Nanobody recognition of a DUF7684 family protein

The target is a DUF7684 family protein from Mucilaginibacter, possibly a single domain of it. The site comprises an acidic helix bearing exposed hydrophobic side chains, together with an adjoining loop and strand. All structures and binding outcomes here are computational predictions, and none comes from an assay.

Target sequence: MEELGVINNRKLSYQKYATDINWEQAPPNSNWVAVVVVNDSNRSVLRELSNKLINSNACYVCCAGLQSELLHDMIDDEIVFREVDIENSHLPPFDIITTWDTNIDDALWYAVFTAKHDTEIIDVVVCSDTTNLDIEERVRILKEPIK

Starting nanobody: QVQLVESGGGLVQAGDSLRLSCAASGRTDDISRMAWFRQAPGKEREFVAAINLNTGSTYYADSVRGRFTISKDNAKNTVNLRMNSLKSEDTAIYYCAAKERGRSIRVLNTKRWAYWGQGTQVTVSS

Numbering runs sequentially along each chain. In the starting nanobody, the first lead, CDR2 gathers around the target's Asp77, while CDR3 reaches from the helix to Asp95 in the target's loop.

The mutant with G102Q, in CDR3, is predicted to underperform the current lead. Gly102 only grazes the target's Ile97 and Thr98, and glutamine finds no lasting partner. The binder's Arg101 and Ser104 stop resting against the target's Trp100 and Asp95, suggesting that the loop needs glycine's small size or flexibility.

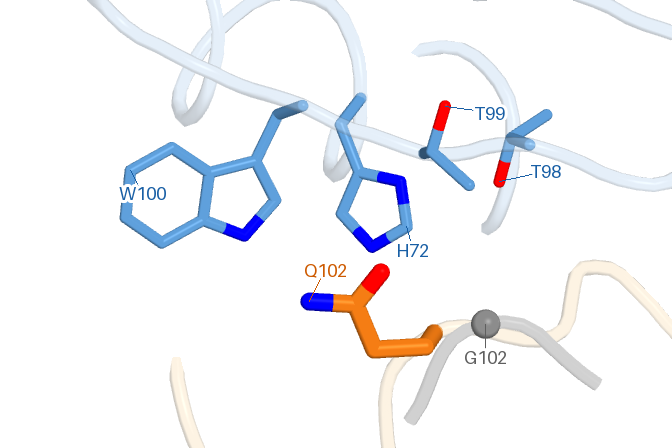
G102Q near the target's His72, Thr98 and Trp100, with the old side chain gray, the new one orange and target residues blue. In every panel, a dashed line is a polar contact in that particular model; the text follows the consensus of the predictions, so the two can differ.

With S104R and N109S, both in CDR3, predicted binding strength shrinks sharply. Ser104 originally hydrogen-bonds to the target's Asp95, and Asn109 brushes its Glu83. The mutant cannot be placed reliably, so neither mutation can be singled out.

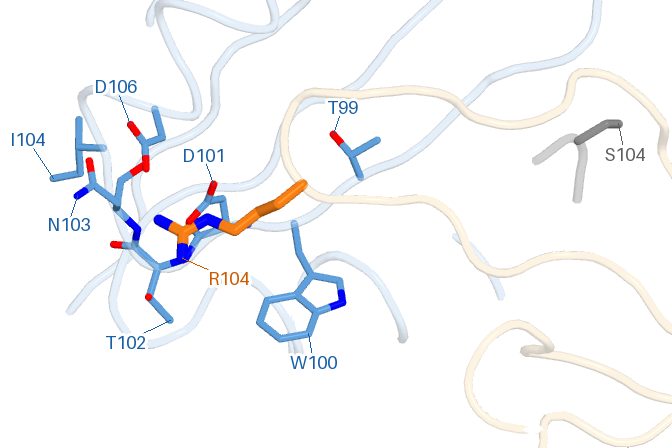
S104R laid onto the earlier design's pose, near the target's Thr99, Trp100 and Asp101.

In CDR3 again, I105R with L108I greatly weakens the modelled association. Ile105 lies against the target's Asp76 and Ile79, while Leu108 holds its Glu83 through side-chain contact and a backbone hydrogen bond. No dependable binding geometry emerges. A long charged residue may fit the first position poorly, or branching near the backbone may disturb the second.

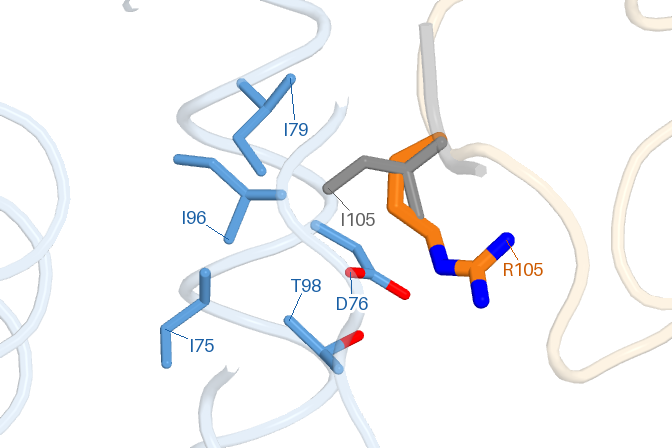
I105R beside the target's Ile75, Asp76 and Ile79.

For Y59K in CDR2 with V107T in CDR3, we would expect far weaker binding than the current lead's. Tyr59 hydrogen-bonds to the target's Asp77 and covers Val80, Phe81 and Val84. Val107 also touches that Val80, and its backbone bonds to Glu83. The mutant's placement is uncertain, but both mutations bring polarity to one hydrophobic patch, a plausible cost.

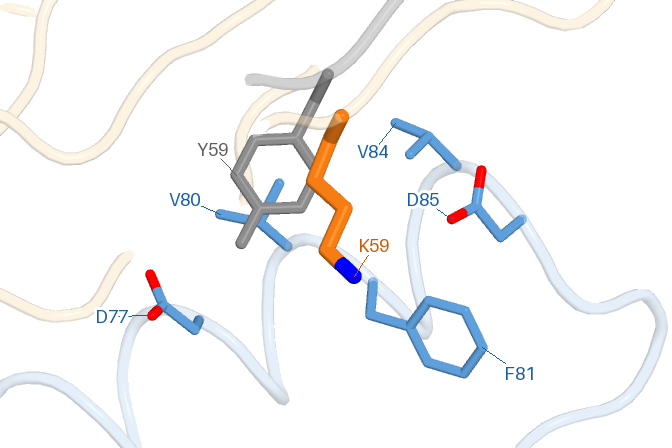
Y59K beside the target's Asp77, Val80, Phe81 and Val84.

The binder with N54Y in CDR2 and R101F in CDR3 is predicted to fall far behind the current lead. Asn54 skims the target's Glu69 and Asp73, and Arg101 leans on its Trp100. Neither new ring keeps a steady contact, and the binder's Asn52 loosens against Asp77. This acidic end of the helix may prefer polar partners.

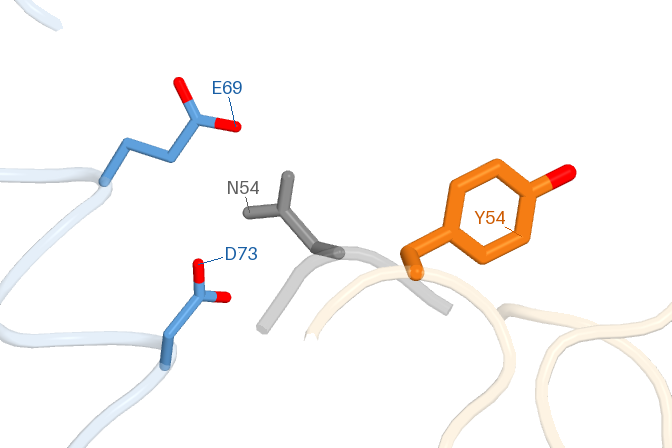
N54Y near the target's Glu69 and Asp73.

With S104R and R112Y in CDR3, predicted binding strength grows, and this mutant becomes the current lead. Arg104 replaces serine's hydrogen bond to the target's Asp95 with salt bridges to both Asp95 and Asp118. Tyr112 gives up arginine's salt bridge but hydrogen-bonds to and rests against Asp95. The binder's Arg101 also trades the target's Trp100 for a salt bridge with Glu69. Since S104R fared badly alongside N109S, its context evidently matters; Tyr112 may spare it a competing positive charge.

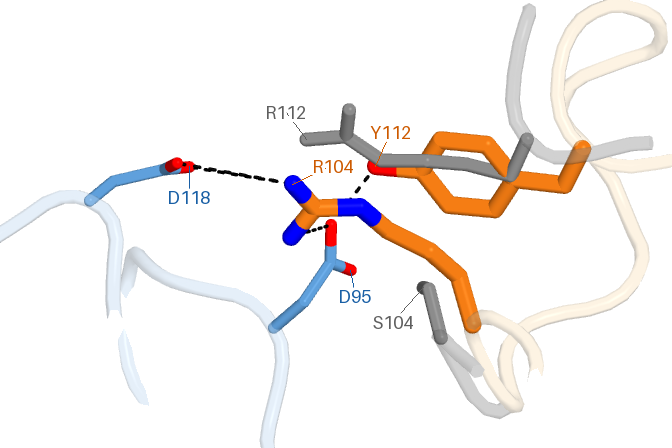
S104R and R112Y with the target's Asp95 and Asp118.

In CDR3, I105P strengthens the modelled association and is carried forward. Proline keeps isoleucine's contacts with the target's Asp76 and Ile79 but leaves Thr98. The binder's Arg103 now forms a backbone-to-backbone hydrogen bond with that Thr98, and Arg104 settles against the target's Ile97. Proline probably steadies a loop shape that suits the strand.

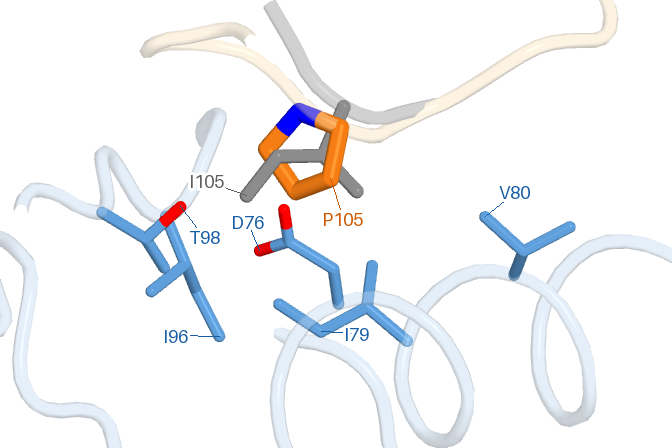
I105P among the target's Asp76, Ile79 and Thr98.

For N54D with Y59G, both in CDR2, expected binding is weaker than the current lead's. Where asparagine lightly touched the target's Asp73, aspartate puts like charge near both Asp73 and Glu69. Glycine surrenders tyrosine's hydrogen bonds to Asp77 and nearly all its hydrophobic contact, and the binder's Ser57 also releases Asp77. Repulsion and lost burial could each contribute.

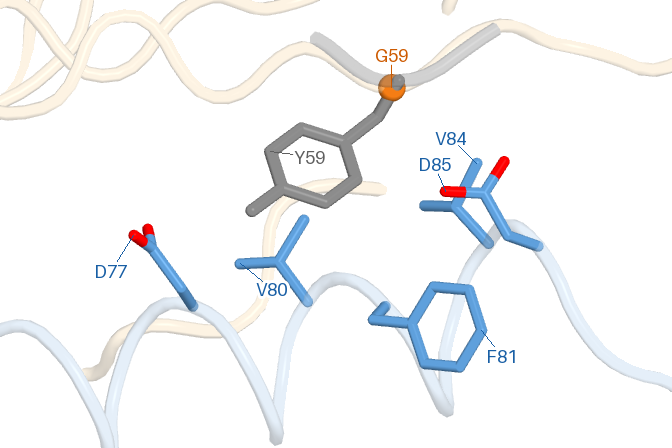
Y59G beside the target's Asp77, Val80, Phe81 and Val84.

The mutant with R103L and R106N in CDR3 is predicted to underperform the current lead by a wide margin. Arg103 lies along the target's strand and hydrogen-bonds to its Tyr60 and Tyr110. Arg106 touches the target's Glu83 and Leu91, bonds to the backbone of Pro92 and Phe94, and pairs with Asp95. No trustworthy complex emerges, perhaps because the shorter, uncharged replacements cannot sustain this network.

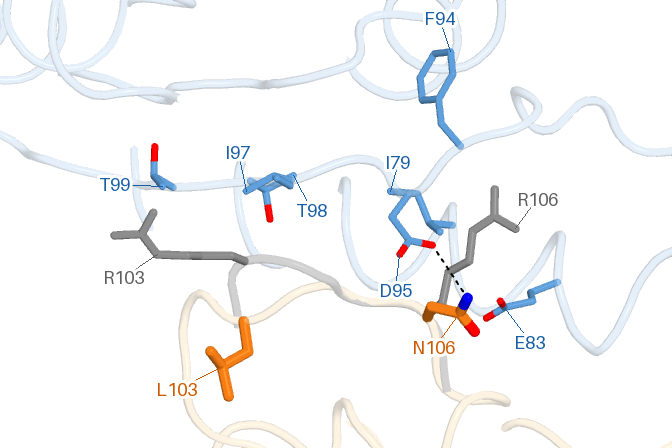
R106N and R103L near the target's Glu83, Phe94, Asp95 and Ile97.

With V107W in CDR3, predicted binding strength drops steeply. Valine sits against the target's Val80 while its backbone bonds to Glu83. The tryptophan mutant has no reliable placement, and its large ring is probably too bulky so close to the helix.

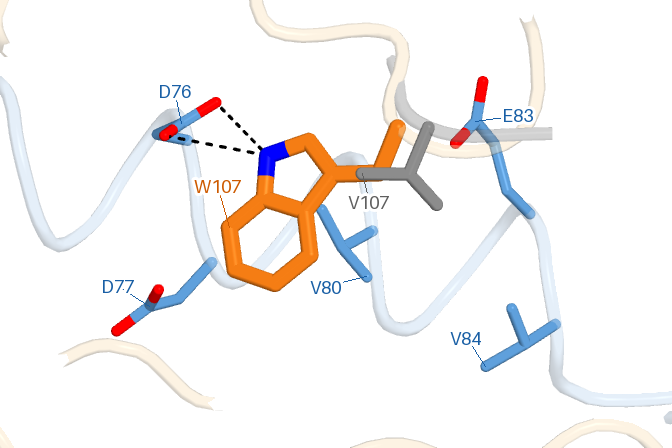
V107W beside the target's Val80, Glu83 and Val84.

In CDR3, R101E with P105N weakens the modelled association. Glutamate loses arginine's salt bridge to the target's Glu69 and its contacts with His72 and Trp100. Asparagine retains proline's contacts and adds hydrogen bonds to the target's Asp76 and the backbone of Ile96, yet the binder's Arg103 and Arg104 lose their respective holds on Thr98 and Ile97. The new bonds apparently cannot offset the charge reversal and looser strand contact.

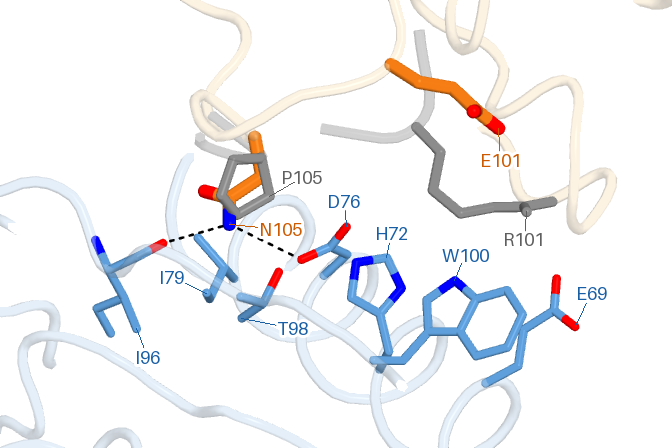
P105N and R101E near the target's Glu69, His72, Asp76 and Ile96.

For R104I with P105F in CDR3, we would expect much weaker binding than the current lead's. The loop shifts: Ile104 moves onto the target's Asp76, Ile79 and their neighbours, where proline sat, and Phe105 ends up against Asp95. Arginine's salt bridge to Asp95 disappears, as does the binder's backbone bond to Thr98. The added hydrophobic contact seems a poor exchange.

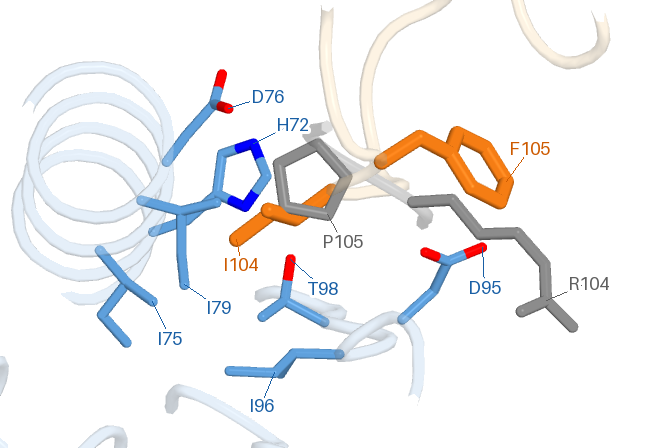
R104I and P105F among the target's Asp76, Ile79, Asp95 and Ile96.

The binder with R103L and L108E in CDR3 is predicted to trail the current lead badly. Leu103 still touches the target's Ile97 but loses arginine's bonds to Tyr60, Tyr110 and Thr98. Glu108 abandons leucine's contacts with the target's Glu83 and Val84, plausibly repelled by Glu83. The binder's Arg106 also slips off the target's Leu91.

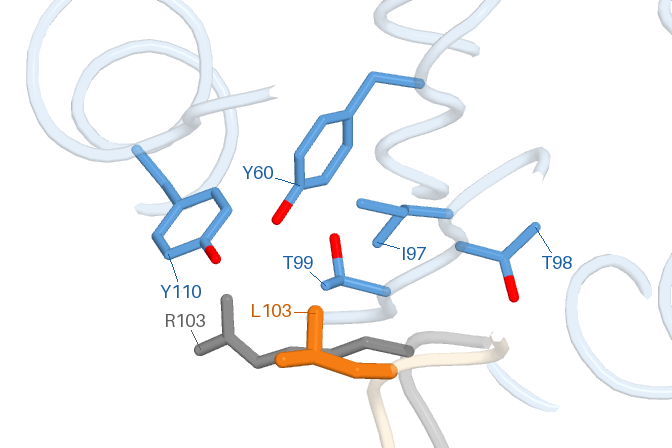
R103L near the target's Tyr60, Ile97, Thr98 and Tyr110.

With R103Y in CDR3, predicted binding strength stays about the same, and the current lead is retained. Tyrosine loses the hydrogen bonds to the target's Tyr60 and Tyr110, but keeps the Ile97 contact and Thr98 backbone bond and also touches Thr99. Holding the strand seems to matter more here than positive charge.

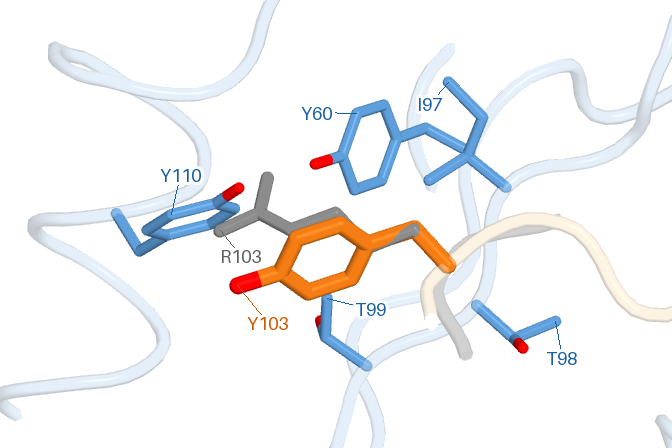
R103Y near the target's Ile97, Thr98 and Thr99.

R33F in CDR1 with R101K in CDR3 strengthens the modelled association, giving a new lead. Arg33, initially paired with the target's Asp77, by now only grazes Asp76, whereas phenylalanine rests against both Asp76 and Val80. Lysine preserves the salt bridge to the target's Glu69 while leaving His72 and Trp100, and the binder's Asn54 gains a hydrogen bond to Asp73. Better coverage of Val80 may help, although neither mutation is tested alone.

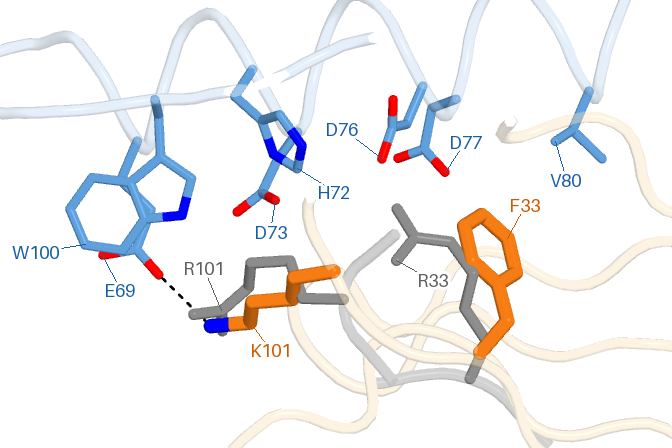
R33F and R101K near the target's Glu69, Asp76 and Val80.

For R104V with Y112F in CDR3, expected binding is weaker than the current lead's. Both residues still touch the target's Asp95, but valine loses the salt bridges to Asp95 and Asp118 and the Ile97 contact, while phenylalanine lacks tyrosine's hydrogen-bonding hydroxyl. The binder's backbone bond to Thr98 also goes. Nonpolar contact appears insufficient beside these aspartates.

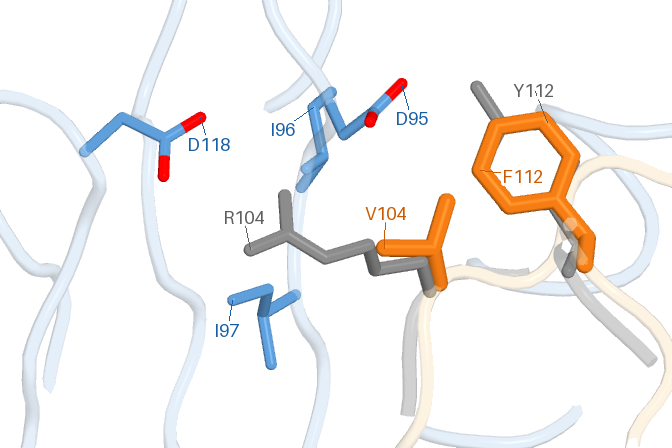
R104V and Y112F near the target's Asp95, Ile97 and Asp118.

The best design carries R33F, R101K, S104R, I105P and R112Y. It is predicted to bind far better than the starting nanobody, with a confidently modelled interface.

Final nanobody: QVQLVESGGGLVQAGDSLRLSCAASGRTDDISFMAWFRQAPGKEREFVAAINLNTGSTYYADSVRGRFTISKDNAKNTVNLRMNSLKSEDTAIYYCAAKEKGRRPRVLNTKYWAYWGQGTQVTVSS

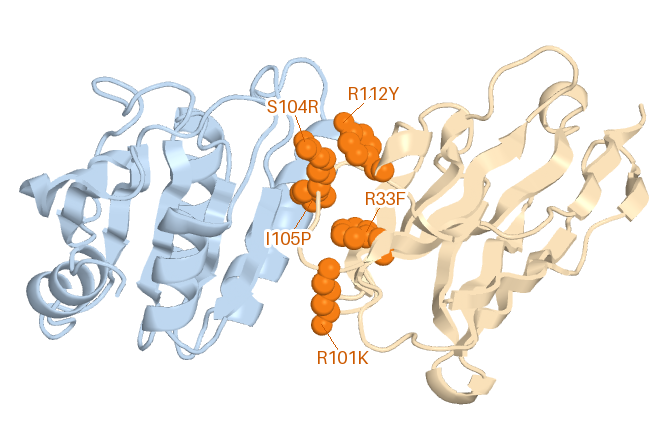
The final complex, with the target pale blue, the binder pale orange and side chains that differ from the start as orange spheres.

The predictions favor a binder that answers the target's acids with positive charges and hydrogen-bond donors. Binder position 101 suits lysine or arginine opposite Glu69, while Arg104, Arg106 and Tyr112 surround Asp95. The binder's Asn52, Thr55, Ser57 and Tyr59 hydrogen-bond to the target's Asp77. The target's hydrophobic patch of Val80, Phe81 and Val84 suits the binder's Phe33, Phe47, Tyr59, Val107 and Leu108. Gly102 and Pro105 appear to shape CDR3 so that arginine or tyrosine at 103 can pair with the target's strand.

The predictions disfavor enlarging binder position 102 and placing great bulk at 107. On the less direct evidence of double mutants, they also disfavor acidic residues at 54, 101 or 108, loss of the ring at 59, and purely nonpolar side chains facing the target's Asp95.